User: A leucine juts from a helix of this PBP domain-containing protein, and a helical minibinder sits against it.

Target: MKTIITLLALSLMAPLAAQETDIALIVNKAIAVEKISAQDVRDIFTAKKRSWDDSTAVKIVIQSKNLPSFFEKFLGMSDSSFKKLWLKLTLEGKAKAPTDLTSDTEVLKYVAENSGAIGYVKAAALTDAVKRVSVTE

Starting binder: SNMTPEEQREALQEDIRELTSVLAQYIEKLANTSDGEDKRDYTQNIGDAKEQLVIAKTQLAAL

Modelled complex:
Amino acid sequence: MKTIITLLALSLMAPLAAQETDIALIVNKAIAVEKISAQDVRDIFTAKKRSWDDSTAVKIVIQSKNLPSFFEKFLGMSDSSFKKLWLKLTLEGKAKAPTDLTSDTEVLKYVAENSGAIGYVKAAALTDAVKRVSVTE
Amino acid sequence: SNMTPEEQREALQEDIRELTSVLAQYIEKLANTSDGEDKRDYTQNIGDAKEQLVIAKTQLAAL
């Protein structure tokens, strides 16, 4: 009797991908970073920090359509404010626009294949091809 | 710390003016390049600027 109730509870606790409640920040495995401050995340994604400590260029990948909640949660910016900032930066020739991809699979491939790459995916989609970094406050 | 409605309207109107200028400049850049990567990038930037214009105009109309 008790085992049936436990199995039902476990099936109801399985997260649905559509909830987007847990986003993982990921980097190329060659980047010697395990933890990154919330301020550094903002500085990276707004082009204020454009190199890693070893001078490797930061390569930003985003999922503006698939994971729009990233901008508010990690950057404190609306999607529109982020895109407007980058349209101006790229027009002025100050930085290369982030690569904008449409799936976790595409982002995982990009980050695995590009040194200096940083992006994000749903935590449920993580693979060993990339390295997850912790955000510190 | 939040903007007043008048400040919000003025900010959106300025955003629309700026995005219109950005769009025109990317259209000019696209017309003046023969580089395939630049053509792809400027075409994407044009699409993104148009999308942001729709968003800003919709937000302004909702005020």

How do they meet?

Model: Binder helix 1 surrounds that leucine, target L91, and reaches K84, while helix 2 lies along target S80, K83 and L87. All structures and binding effects here are computed, not measured, and may be mistaken. Each round mutates the parent, the best binder so far.

User: What does I to L at position 55 do?

Model: I55, on helix 2, grazes target S80. The mutation is predicted to be neutral. Leucine makes no lasting contact, suggesting that this touch matters little.

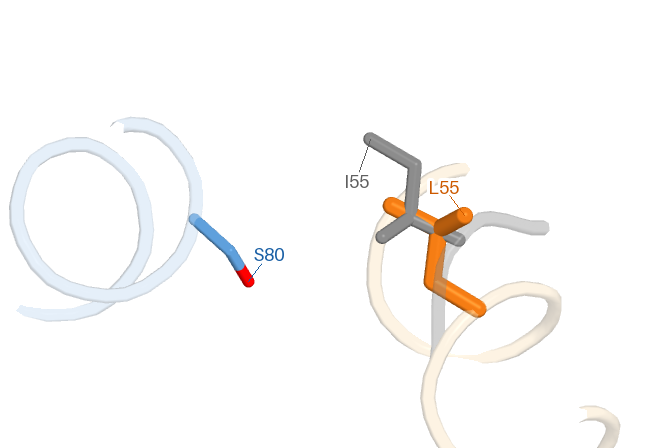
I to L at position 55 beside target S80, with the old side chain gray, the new orange and target residues blue. Here and below, any dashes link polar atoms that lie close in one sampled model; a bond that most other predictions lack is treated as absent in the text.

User: And D to R at position 15, E to K at 18 and Q to N at 25?

Model: On helix 1, D15 forms a salt bridge with target K84, E18 brushes that lysine, and Q25 rests on target L91. The variant ranks far worse, with no reliable placement. Positive charges may repel K84, though the mutations aren't separated.

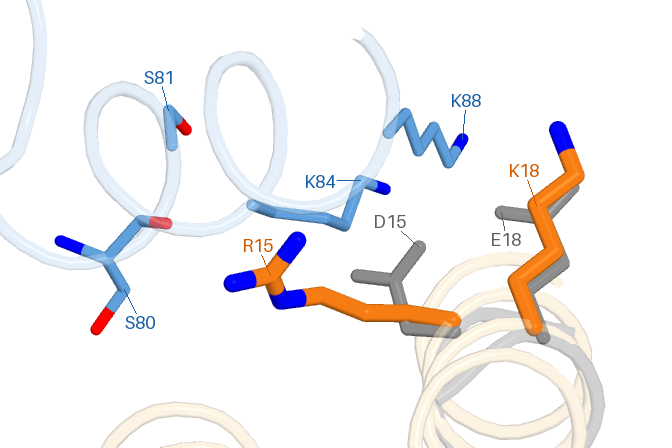
D to R at position 15 and E to K at 18, overlaid on the parent's pose near target S80, S81, K84 and K88.

User: What about D to E at position 15?

Model: D15 pairs with target K84. Lengthening it is predicted to be neutral. Glutamate keeps the salt bridge, so either acid seems to serve.

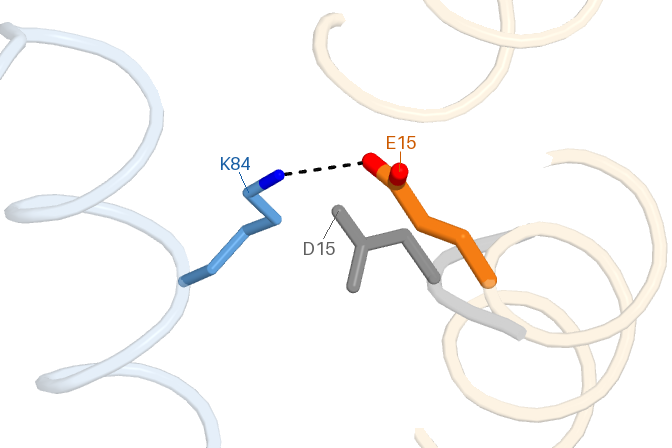
D to E at position 15 beside target K84.

User: K to E at position 29, A to E at 49 and E to D at 51?

Model: K29 leans on target L91 and A49 on target L87, while E51 has no steady partner. This ranks far worse, without a dependable pose. Placing acids against leucines could be costly, but no single mutation can be blamed.

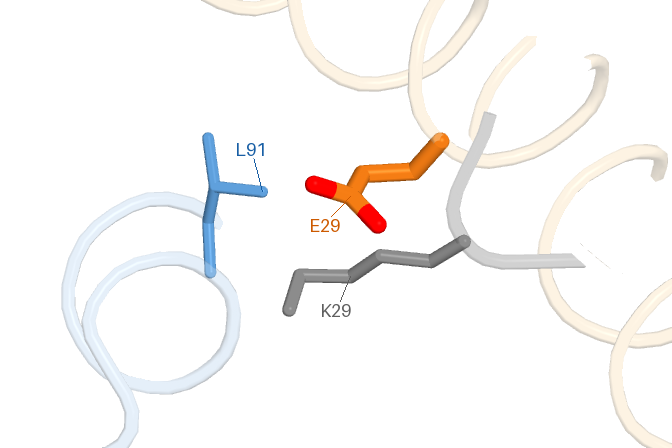
K to E at position 29 beside target L91.

User: D to E at position 15, E to P at 18 and Q to F at 52?

Model: Both acids lie by target K84; Q52 hydrogen-bonds to target S80 and touches K83. The combination is predicted to be deleterious. Phenylalanine reaches target K84 and L87 as well but lacks the hydrogen bond, and proline may distort helix 1.

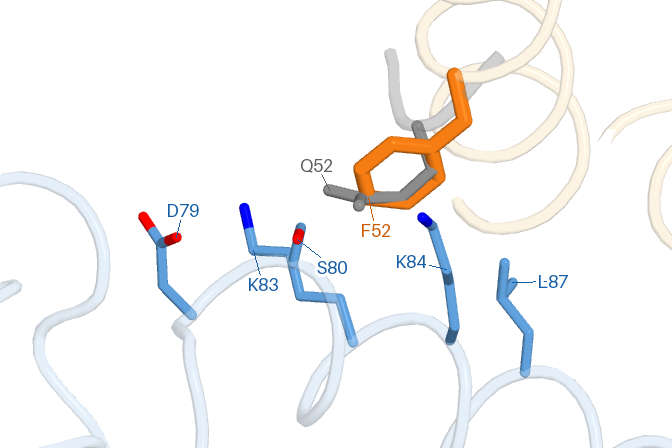
Q to F at position 52 among target D79, S80, K83, K84 and L87.

User: How about Q to H at position 52?

Model: Q52 bonds to target S80. The variant ranks level with the parent. Histidine keeps that bond and adds contact with target D79, apparently filling the same polar role.

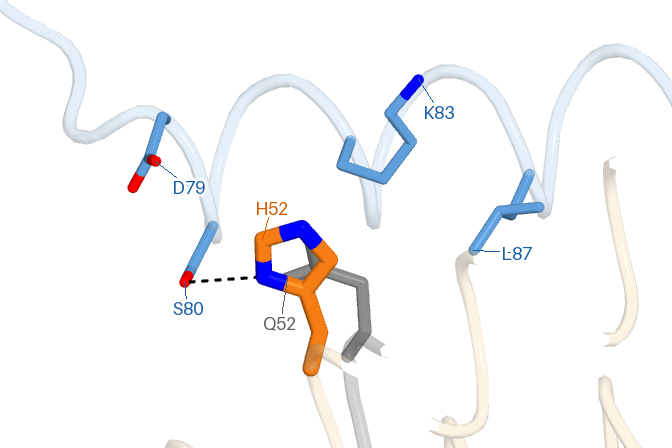
Q to H at position 52 near target D79, S80, K83 and L87.

User: D to A at position 15?

Model: D15 supplies the salt bridge to target K84. Alanine is predicted to be strongly deleterious, leaving the binder's placement uncertain. Since glutamate is tolerated, the negative charge is probably what counts.

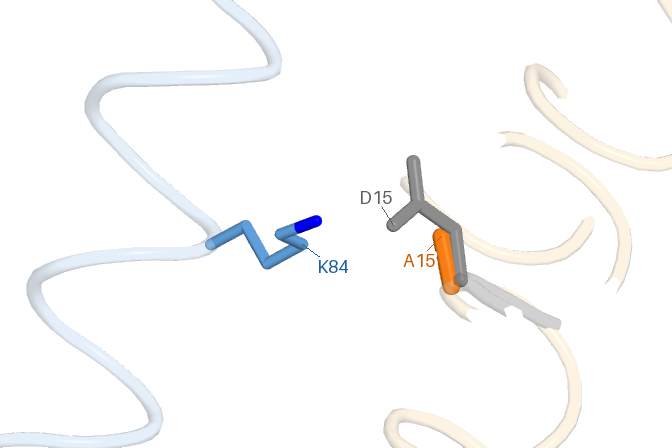
D to A at position 15, overlaid on the parent's pose beside target K84.

User: E to P at position 51?

Model: E51 has no consistent target contact. Proline ranks far worse. It has none either, so contacts don't explain this; lacking a backbone amide hydrogen, it likely disrupts helix 2.

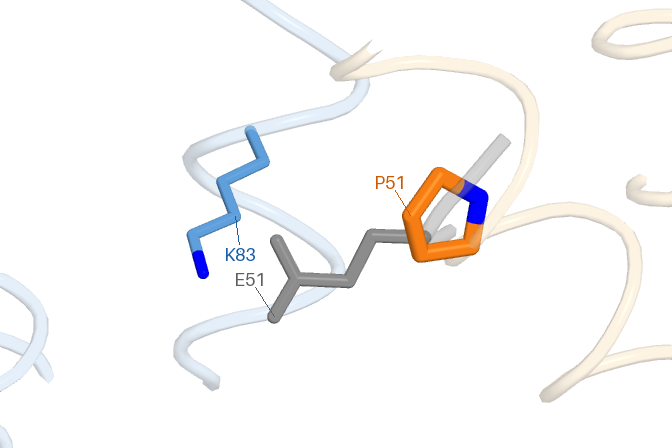
E to P at position 51 near target K83.

User: Y to I at position 26?

Model: Y26 lies against target L87 and L91, hydrogen-bonding to their backbones and to T90. The mutation is predicted to be strongly deleterious. Isoleucine only skims the leucines, presumably too short to replace the ring.

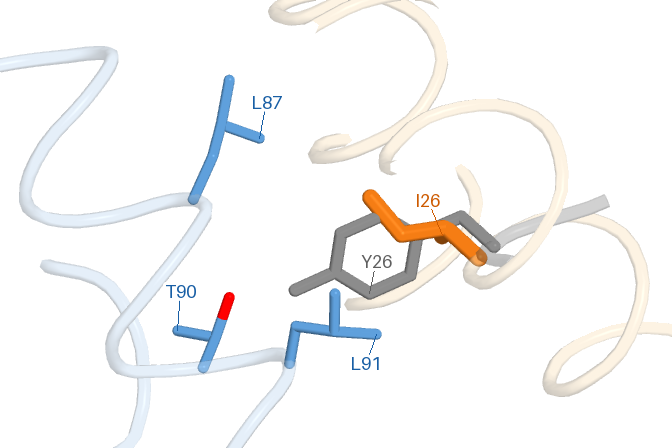
Y to I at position 26 facing target L87, T90 and L91.

User: E to A at position 18?

Model: E18 just brushes target K84. Alanine ranks worse and loses that touch. The acid may offer longer-range attraction to the lysine.

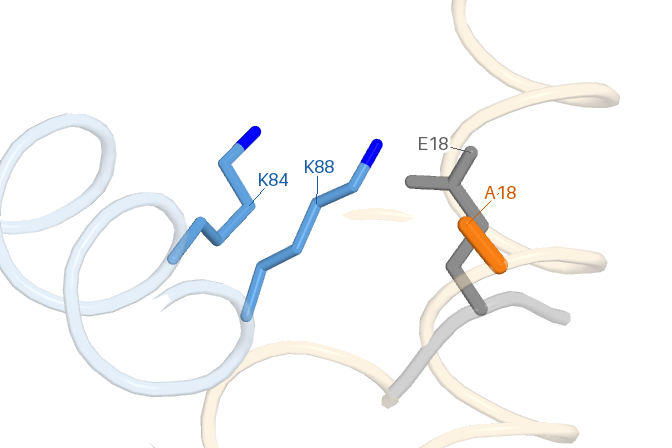
E to A at position 18 near target K84 and K88.

User: Q to E at position 25, K to L at 29 and I to V at 55?

Model: Q25 and K29 press on target L91, and I55 grazes target S80. Together these are predicted to be deleterious. E25 and V55 keep the old contacts, but L29 scarcely reaches L91, which is one possible cause.

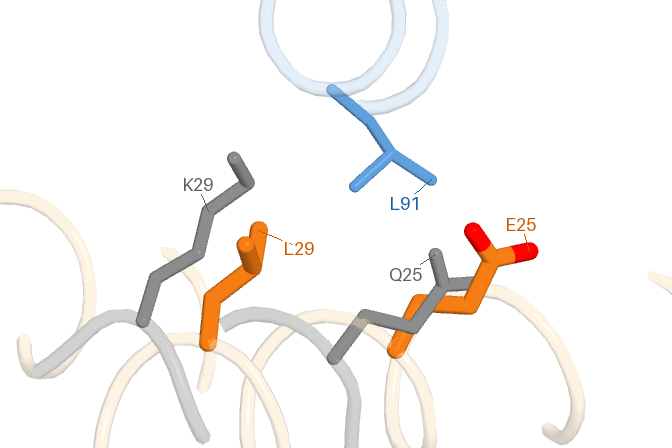
Q to E at position 25 and K to L at 29 around target L91.

User: Y to G at position 26, K to L at 29 and D to N at 48?

Model: Y26 engages target L87, T90 and L91, K29 meets L91, and D48 skims L87. The variant ranks far worse and has no trustworthy pose. Losing the ring is a plausible cause, though not isolated here.

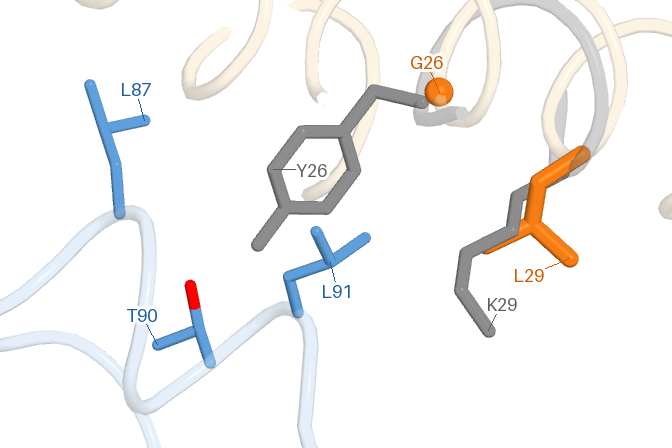
Y to G at position 26 and K to L at 29, overlaid on the parent's pose by target L87, T90 and L91.

User: Y to F at position 26?

Model: Tyrosine offers target L87, T90 and L91 a ring and a hydrogen-bonding hydroxyl. Removing the hydroxyl is predicted to be beneficial, and this becomes the parent. F26 sits against T90 and L91 without hydrogen bonds, suggesting that the ring matters most.

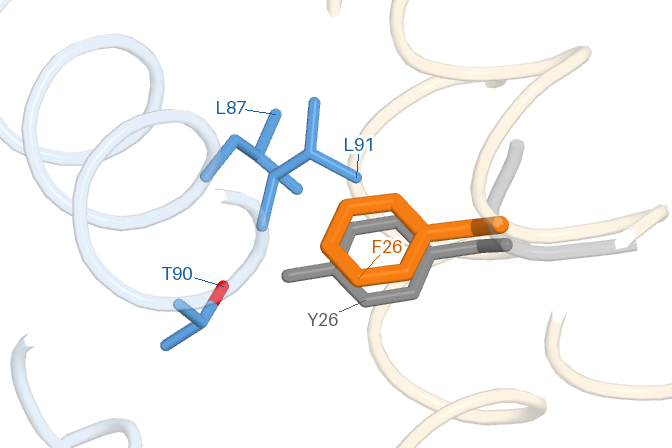
Y to F at position 26 facing target L87, T90 and L91.

User: F to A at position 26?

Model: F26 covers target T90 and L91. Alanine ranks far worse, so phenylalanine stays. Only the L91 contact survives at this position, again pointing to a need for aromatic bulk.

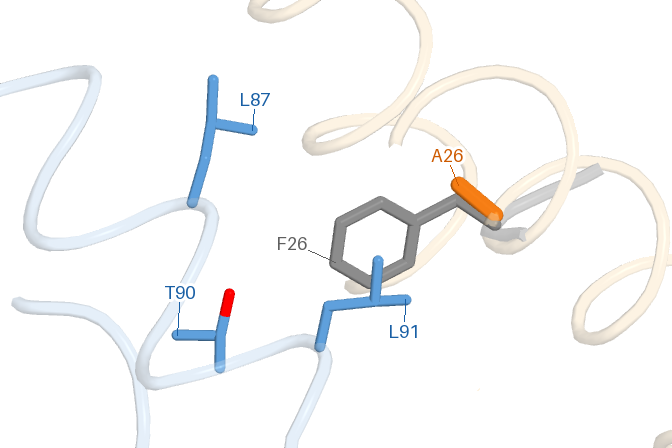
F to A at position 26 facing target L87, T90 and L91.

User: D to W at position 48?

Model: D48, on helix 2, hardly reaches target K83 and L87. Tryptophan is predicted to be strongly beneficial and is carried forward. It spreads over target I62, K83, L87, P98 and D100 and hydrogen-bonds to D100, which binder Q44 now also engages. The large indole probably helps by spanning the target's helix and neighbouring loops.

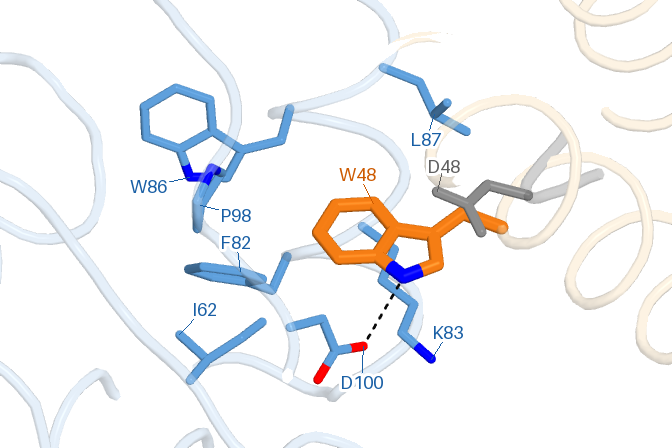
D to W at position 48 among target I62, K83, W86, L87, P98 and D100.

User: D to E at position 15, F to Y at 26 and D to M at 41?

Model: D15 pairs with target K84, F26 contacts target L87, T90 and L91, and D41 grazes target K96. The set ranks better and becomes the parent. E15 keeps the salt bridge, Y26 regains its backbone hydrogen bonds, and M41 lies across target T90, K96 and A97. Binder R40 gains a bond to target T99, while binder E37 and N45 lose their links to K96 and T90. Methionine's added packing may explain the gain, but it isn't tested alone.

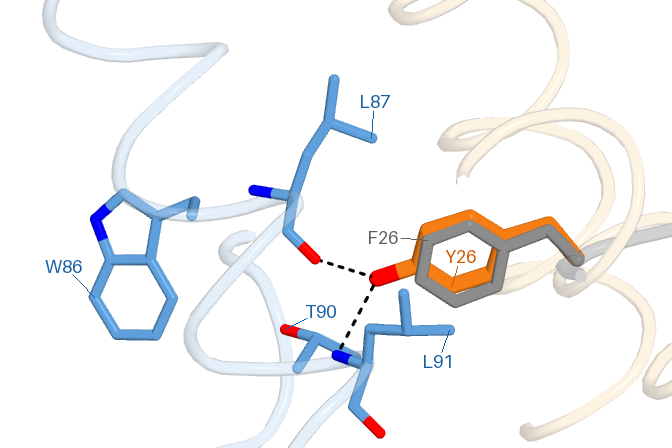
F to Y at position 26 near target W86, L87, T90 and L91.

User: Q to R at position 25?

Model: Q25 rests on target L91. Arginine is predicted to be neutral, leaving the parent unchanged. It touches the same leucine, probably through its aliphatic stem.

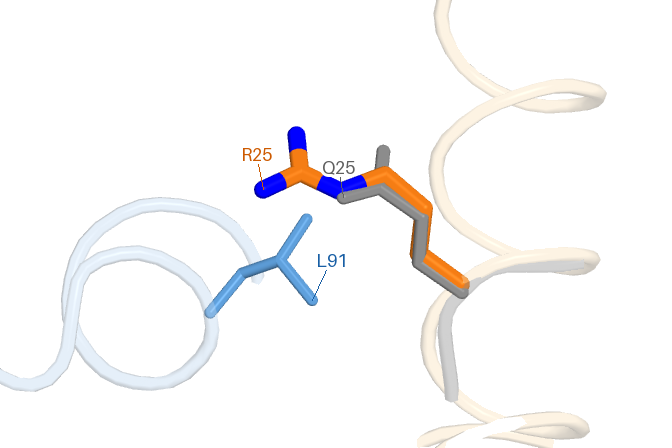
Q to R at position 25 beside target L91.

User: Which design ranks best overall?

Model: It is this one: SNMTPEEQREALQEEIRELTSVLAQYIEKLANTSDGEDKRMYTQNIGWAKEQLVIAKTQLAAL

It carries D to E at position 15, D to M at 41 and D to W at 48, with tyrosine restored at 26. It ranks far better than the start, with a confidently predicted interface.

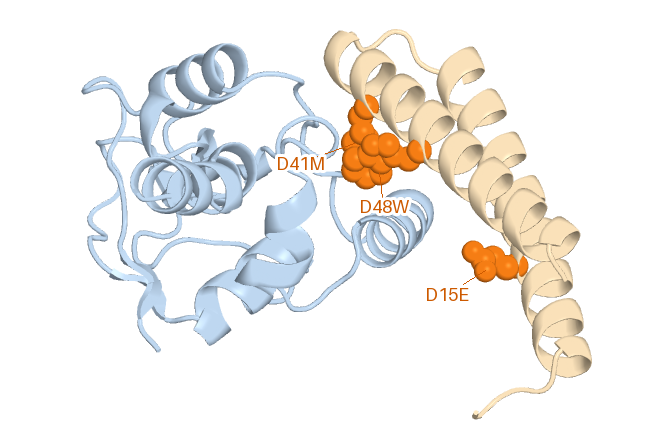
The final complex, with the target pale blue, the binder pale orange and side chains that differ from the start as orange spheres.

User: What does this target want from a binder?

Model: The predictions favor an acid at position 15 facing target K84, phenylalanine or tyrosine at 26 against target L87, T90 and L91, and tryptophan at 48 reaching the loops. Supporting choices are glutamate at 18, a hydrogen-bonding side chain at 52 for target S80, and possibly methionine at 41. They disfavor losing the charge at 15, losing the ring at 26 and putting proline in the helices. Less certainly, they also disfavor new acids against the target's leucines.